# A minibinder against Gp61 of mycobacteriophage D29

The starting design is an 85-residue helical minibinder that rests its second helix against the target, Gp61 of mycobacteriophage D29.

Target sequence: MNRVAVIGNTNWQNKRKVQETLQMLKKKFGEELIVVGAGGNEGANSMVRKYALEFAIQYEEYNPSFSGYNMYSAMPESYYGKSYHFSQLHHRMKLIAERCDYMMILTNEMQLDPVLQTAWTKTKKLNKPVVILG

Starting design: MTEEEKLIREIISELKTLKEKLKNGGDFEEIEKSVADSVYKSYDFENDEFDNQEVENDEDLIKRIDIAIDYLKKEVKKELEKAEQ

Predicted complex (target, then binder):
Amino acid sequence: MNRVAVIGNTNWQNKRKVQETLQMLKKKFGEELIVVGAGGNEGANSMVRKYALEFAIQYEEYNPSFSGYNMYSAMPESYYGKSYHFSQLHHRMKLIAERCDYMMILTNEMQLDPVLQTAWTKTKKLNKPVVILG
Amino acid sequence: MTEEEKLIREIISELKTLKEKLKNGGDFEEIEKSVADSVYKSYDFENDEFDNQEVENDEDLIKRIDIAIDYLKKEVKKELEKAEQ
Repeated sequence: MNRVAVIGNTNWQNKRKVQETLQMLKKKFGEELIVVGAGGNEGANSMVRKYALEFAIQYEEYNPSFSGYNMYSAMPESYYGKSYHFSQLHHRMKLIAERCDYMMILTNEMQLDPVLQTAWTKTKKLNKPVVILG
Repeated sequence: MTEEEKLIREIISELKTLKEKLKNGGDFEEIEKSVADSVYKSYDFENDEFDNQEVENDEDLIKRIDIAIDYLKKEVKKELEKAEQ
């Protein structure tokens, strides 16, 4: 199996680029492809989930842990304002970097946001290929 | 000094600055986010006490910052030992 993490910005709008990336990966790896996503309801990560499922690509998702604060799961993260929520966004990226064989980061920004920077840095330190698409 | 040691010392300095800002009435949510962003600049930062601590007030956040600083000081010692070998 070949695990390719595909993650990106919450402000990513280019759904065609996500579709093309996933179709290219499916063509390259076939039935051995697993896409590893970061979850969420916005931007690139949401699109990755949507199109991986639409293209019948095997898909694994790593969501941030909200254990002590999940009893009010309908509330947005900003409602609680608690730092372990921010920390879990970073921690999830370390888990993705450990799980994947390759990483692709979708961003139209010159600098990676801190959470994506965590993913990039960990993947590089694990000597795994990582590319930035934009 | 190694690049890793330099980075860790920079993070410790940032955390100390954030702690002082919090004590002087700085915005809790902004500082909480900045603490998380700062510690994860270190690729091998891993501390369950830090990650699992519930933080509901300034005192909790100060404690969390101190946990991170103490951990990172130990990482500086490890980098110094590697430089000797």

Along helix 2, the binder's Glu29, Glu32, Lys33 and Ala36 gather around target Phe86. Further on, binder Asp37 and Tyr40 meet target His90, and the following loop reaches target Lys94 and Lys125. Every structure and outcome here is a computed prediction, with nothing measured in the laboratory.

Each step is compared with the working design, the best one so far.

## Helix 2 and the residues beyond it

Step 1. Binder Glu29 packs against target Phe86. Judge the E29N variant: does predicted binding drop?

Result: No, it holds about steady. Asn29 hydrogen-bonds to target Lys82 instead, while binder Asp51 loses its bond to target Gln88. Gains and losses may cancel, and the mutation is not kept.

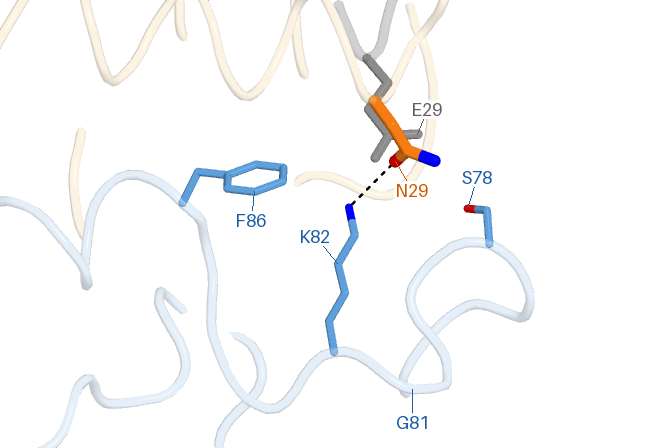
E29N, with the old side chain in gray, the new one in orange, and target Ser78, Gly81, Lys82 and Phe86 in blue. Throughout, dashed lines are the polar contacts of just the one model drawn; the text follows the consensus of the predictions, so the two can differ.

Step 2. Binder Glu32 also lies against Phe86, and loop residue Phe45 makes a backbone hydrogen bond to target Lys94. Is binding lost with E32L and F45E together?

Result: Yes, predicted binding declines. The variant has no reliable placement on the target, and neither mutation can be blamed separately.

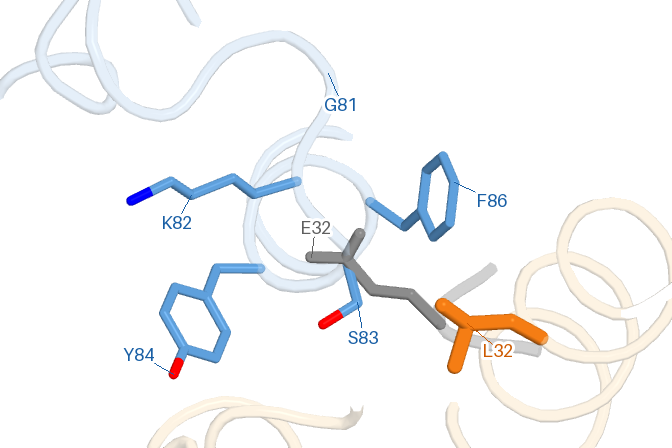
E32L beside target Lys82, Ser83, Tyr84 and Phe86.

Step 3. Asp51, in binder helix 3, makes a backbone hydrogen bond to target Gln88. Would D51N hurt how this binder sticks?

Result: No, likely no real effect in the prediction. The binder shifts and Asn51 has no lasting contact, suggesting that the bond is dispensable. Asp51 stays.

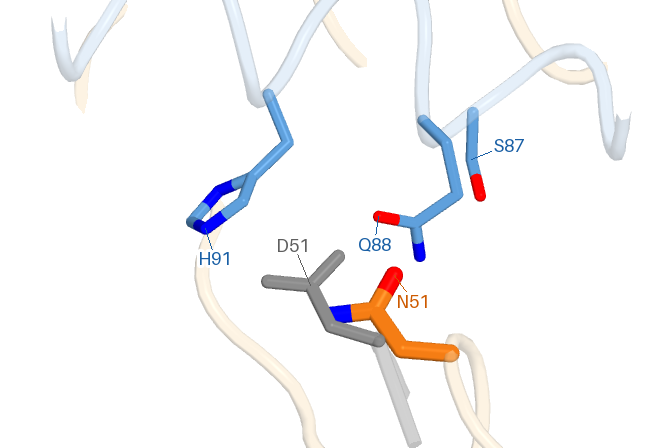
D51N near target Ser87, Gln88 and His91.

Step 4. Binder Glu32 rests on Phe86, while loop residue Glu54 has no stable target contact. Should we worry about E32Q with E54R?

Result: Yes, binding is predicted to worsen, and the binder's position becomes uncertain. Both mutations make the binder more positive, which may not suit a lysine-bearing target surface, but their effects cannot be separated.

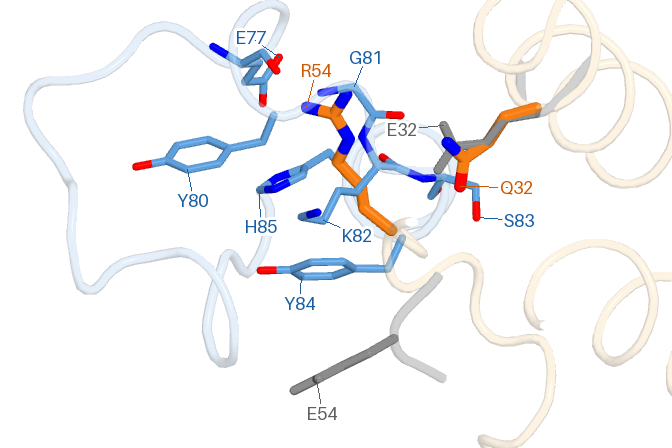
E32Q and E54R laid onto the earlier pose, with target Glu77, Tyr80, Lys82 and His85.

Step 5. Arg64, in binder helix 4, just grazes target Ser87. Judge R64Y: does modelled binding drop?

Result: No, it stays much the same. Tyr64 also only brushes Ser87, so the ring apparently finds little to pack on. Arg64 stays.

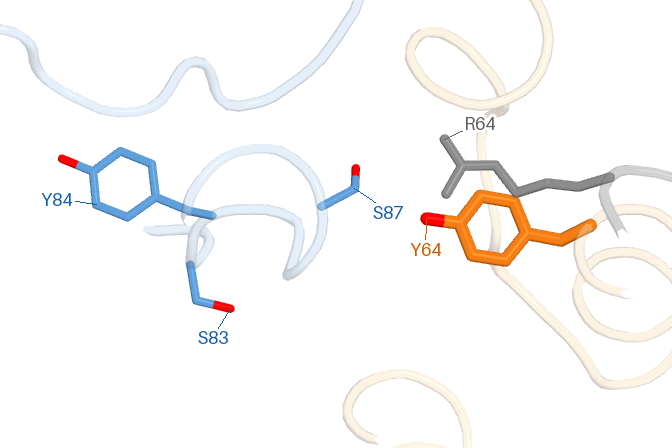
R64Y near target Ser83, Tyr84 and Ser87.

Step 6. Binder Lys33 lies against target Phe86. Is binding lost with K33F, which supplies an aromatic ring?

Result: Yes, predicted binding declines. Two rings could stack in principle, but no convincing pose emerges. Perhaps the rigid ring cannot lie where the flexible lysine does.

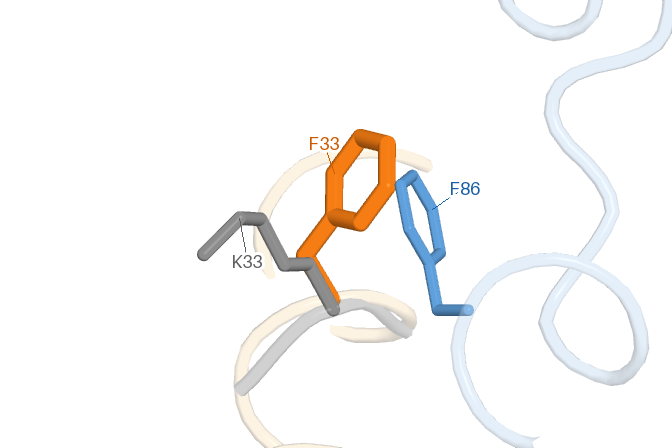
K33F laid onto the earlier pose, with target Phe86.

Step 7. Binder Phe45 has its backbone bond to target Lys94, and Phe50 in helix 3 lightly touches target Ser87. Would F45D with F50S hurt?

Result: Yes, the pair is predicted to hurt, leaving no dependable pose. These rings might support the binder's own fold, though neither is tested alone.

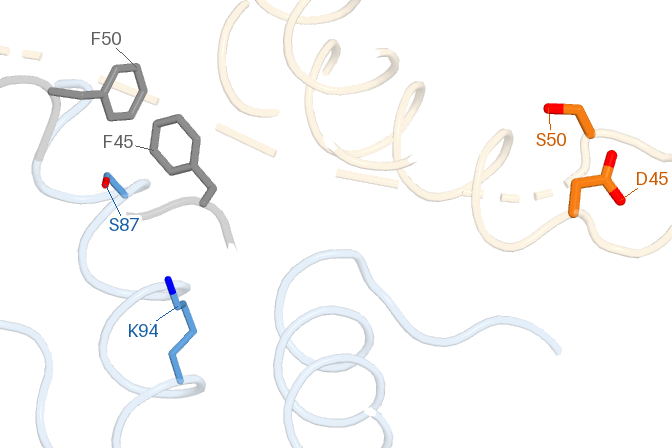
F45D and F50S laid onto the earlier pose, with target Ser87 and Lys94.

## Helix 3 and the Phe86 patch

Step 8. Asn52, in binder helix 3, makes only glancing contact with target Gln88. Should we worry about N52K?

Result: No, it should enhance predicted binding, and N52K joins the working design. Lys52 itself has no lasting target contact. Elsewhere, binder Lys41 now packs on target Gln117 and makes a backbone hydrogen bond to Thr121, while binder Ser42 hydrogen-bonds to Gln117. Binder Tyr43 leaves target Lys125, and the Asp51 bond to Gln88 disappears. The benefit seems indirect, perhaps from a resettling of the end of helix 2.

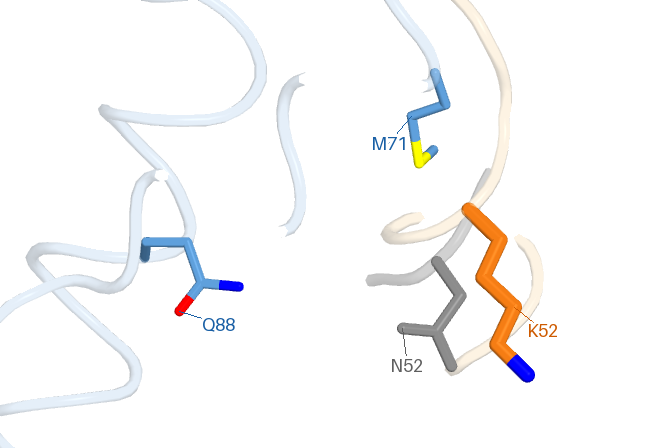
N52K near target Met71 and Gln88.

Step 9. Binder Lys33 still packs on target Phe86. Judge K33L, a hydrophobic replacement: does predicted binding drop?

Result: Yes, it drops sharply, and the binder has no clear placement. Leucine often packs well against aromatic rings, so hydrophobicity alone seems insufficient here.

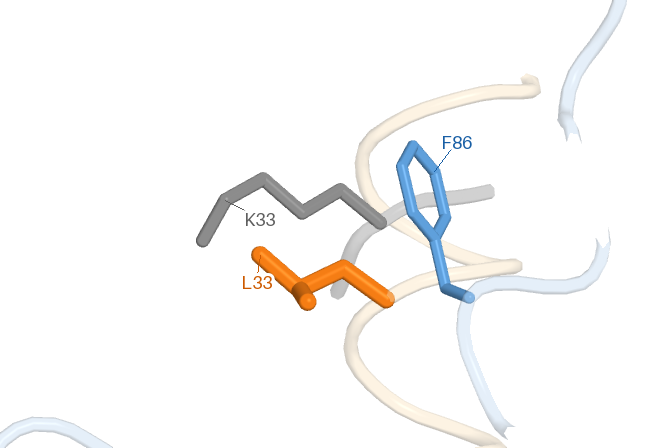
K33L beside target Phe86.

Step 10. Isoleucine offers a different shape at the same contact between Lys33 and Phe86. Is binding lost with K33I?

Result: Yes, predicted binding declines steeply, again without a trustworthy pose. Like phenylalanine and leucine, isoleucine lacks lysine's reach and charge, either of which could matter.

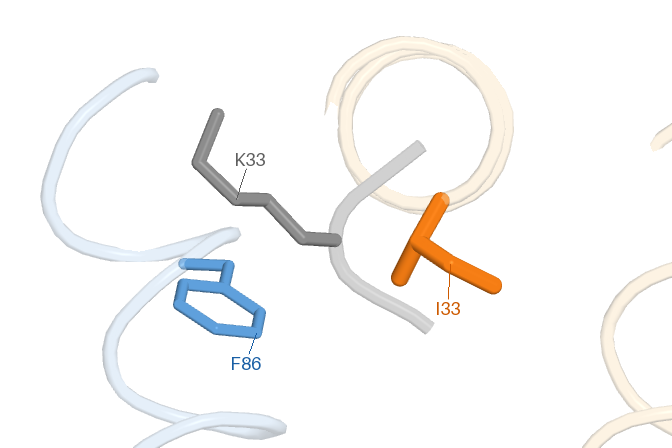
K33I laid onto the earlier pose, with target Phe86.

Step 11. Binder Glu32 packs on target Phe86. Would E32D, which keeps the charge and removes one carbon, hurt?

Result: No, it is predicted to help, and E32D is carried forward. Asp32 hydrogen-bonds to target Tyr79 and His85 and packs against both, as well as Phe86. Binder Phe28 gains packing on target Pro76, while binder Glu29 packs on Tyr79 and hydrogen-bonds to target Ser78. The shorter chain probably places its carboxylate where the tyrosine and histidine can bond to it, letting this end of the helix sit closer.

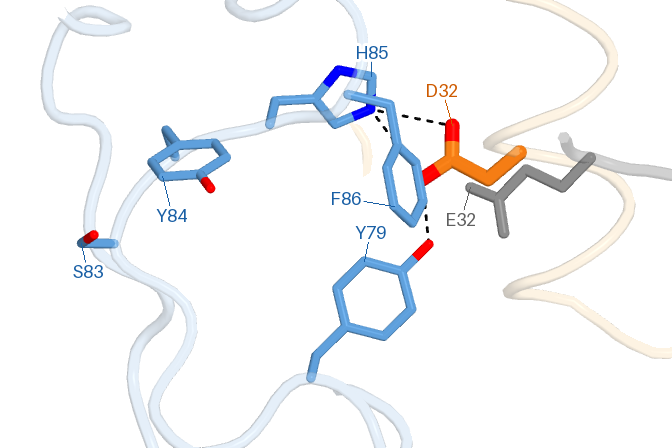
E32D among target Tyr79, Ser83, Tyr84, His85 and Phe86.

## The loops and the face of helix 2

Step 12. In the working design, binder loop residue Ser42 now only skims target Thr121, and Glu54 has no stable contact. Should we worry about S42D with E54G?

Result: No, predicted binding improves greatly, and both mutations are kept. Asp42 just brushes target Gln117 and Thr121, and Gly54 target Ala74. Binder Val55 gains a backbone-to-backbone hydrogen bond with Ala74, while Glu29 loses its bond to Ser78. Glycine may let the loop bend toward Ala74, and aspartate may suit the target's nearby lysines, but neither can claim the credit alone.

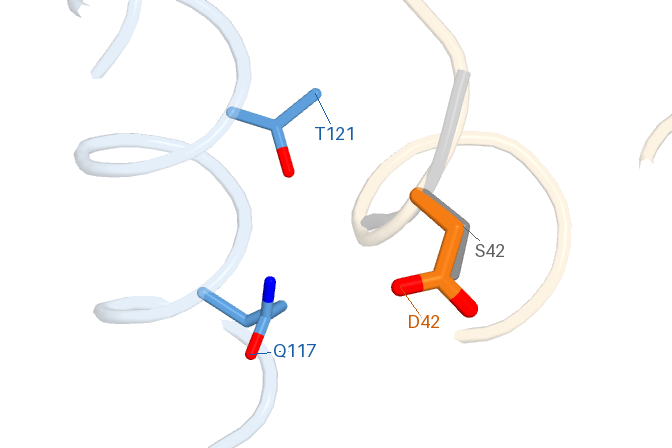
S42D near target Gln117 and Thr121.

Step 13. Binder Lys33 remains against target Phe86. Judge K33A, which trims it to a methyl group: does modelled binding drop?

Result: Yes, by a wide margin. Ala33 still packs on Phe86, and binder Ala36 and Val55 gain packing on target Ser87 and His85, respectively. However, binder Tyr40 loses its packing and hydrogen bond with target His91, and Asp51 loses its hydrogen bond there too. Touching Phe86 is apparently not enough: lysine's length or charge may help keep the whole binder aligned.

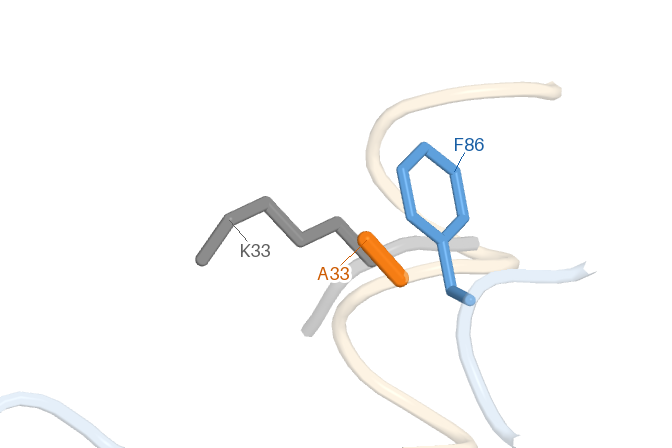
K33A beside target Phe86.

Step 14. Binder Lys41, on helix 2, packs on target Pro114 and Gln117 and makes a backbone hydrogen bond to Thr121. Is binding lost with K41Y?

Result: Yes, predicted binding falls heavily, and no pose can be trusted. Tyrosine could make the same backbone bond, so its bulk or the missing charge is the likelier cause.

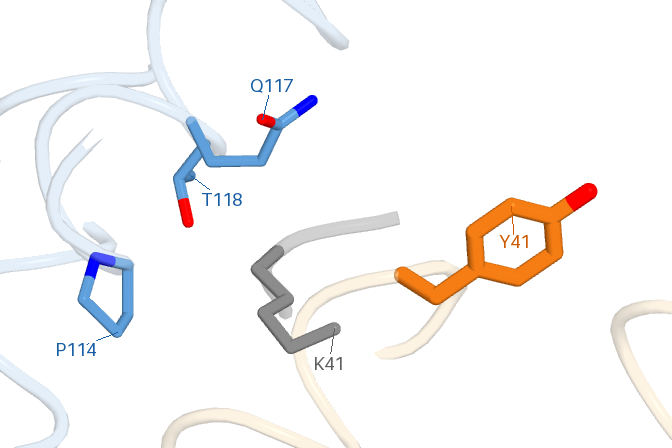
K41Y laid onto the earlier pose, with target Pro114, Gln117 and Thr118.

Step 15. Binder Asp37 hydrogen-bonds to target His90 and packs on Pro114. Would D37L hurt?

Result: Yes, it is predicted to hurt badly, with the binder's placement unresolved. Leucine's side chain cannot hydrogen-bond, so it would probably leave the histidine without its polar partner.

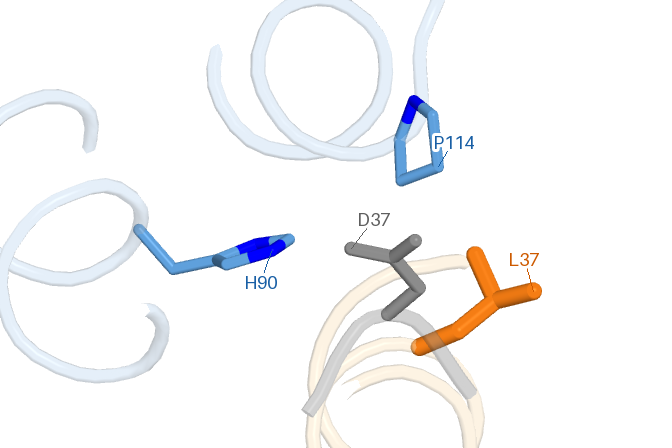
D37L beside target His90 and Pro114.

Step 16. Binder loop residue Val55 pairs its backbone with that of target Ala74. Should we worry about V55A?

Result: Yes, binding is predicted to worsen greatly. The binder shifts, and Ala55 merely grazes target His85. Binder Phe28 comes away from target Pro76 and Tyr79, and Glu29 also leaves Tyr79. Valine's branched side chain may hold the loop in the shape that the backbone bond requires.

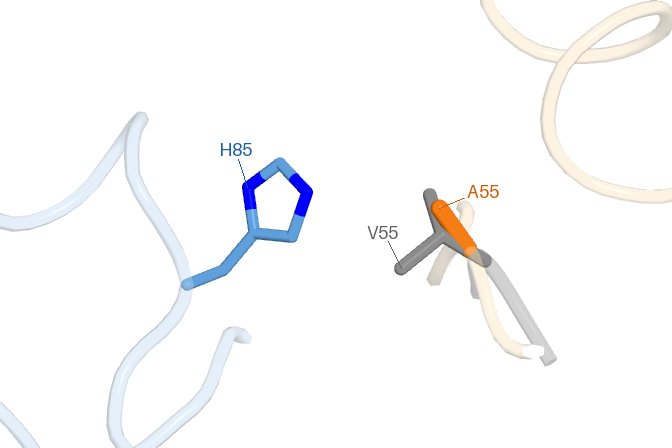
V55A near target His85, with the old binder laid onto the new pose.

## The whole interface

The best design comes from step 12 and carries E32D, S42D, N52K and E54G. It is predicted to bind far better than the start, and its interface is modelled with confidence.

Final design: MTEEEKLIREIISELKTLKEKLKNGGDFEEIDKSVADSVYKDYDFENDEFDKQGVENDEDLIKRIDIAIDYLKKEVKKELEKAEQ

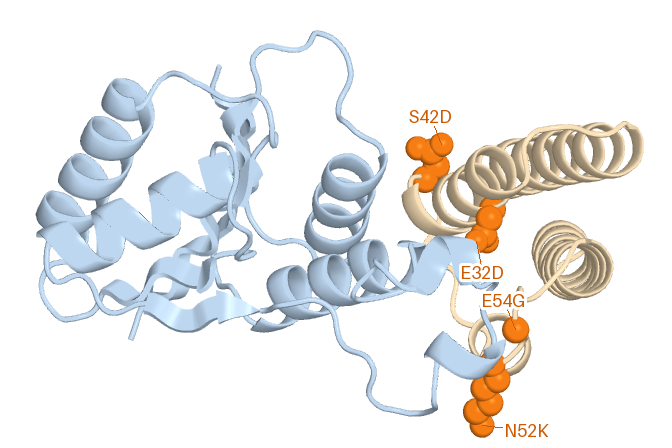
The final complex, with the target in pale blue, the binder in pale orange, and side chains that differ from the start as orange spheres.

At the target's aromatic patch, the predictions favor a short acid at binder position 32, bonded to target Tyr79 and His85. They also favor the long, charged Lys33 against target Phe86. Beside these, binder Phe28 covers target Pro76 and Tyr79, and binder Glu29 forms a salt bridge with target Lys82.

Further along, the favored design offers polar partners to the target's histidines, with Asp37 for His90, and Tyr40 and Asp51 for His91. Binder Lys41 lies along target Pro114 and Gln117. In the next loop, binder Asp44 forms salt bridges with target Lys94, Lys122 and Lys125, though position 44 itself is untested. The later loop, with Gly54 and a branched Val55, meets the backbone of target Ala74.

The predictions argue against hydrophobic replacements at binder positions 33, 37 and 41, and against trimming Lys33 or Val55 to alanine. More tentatively, since it is only tried alongside other mutations, they argue against replacing Phe45 with an acid.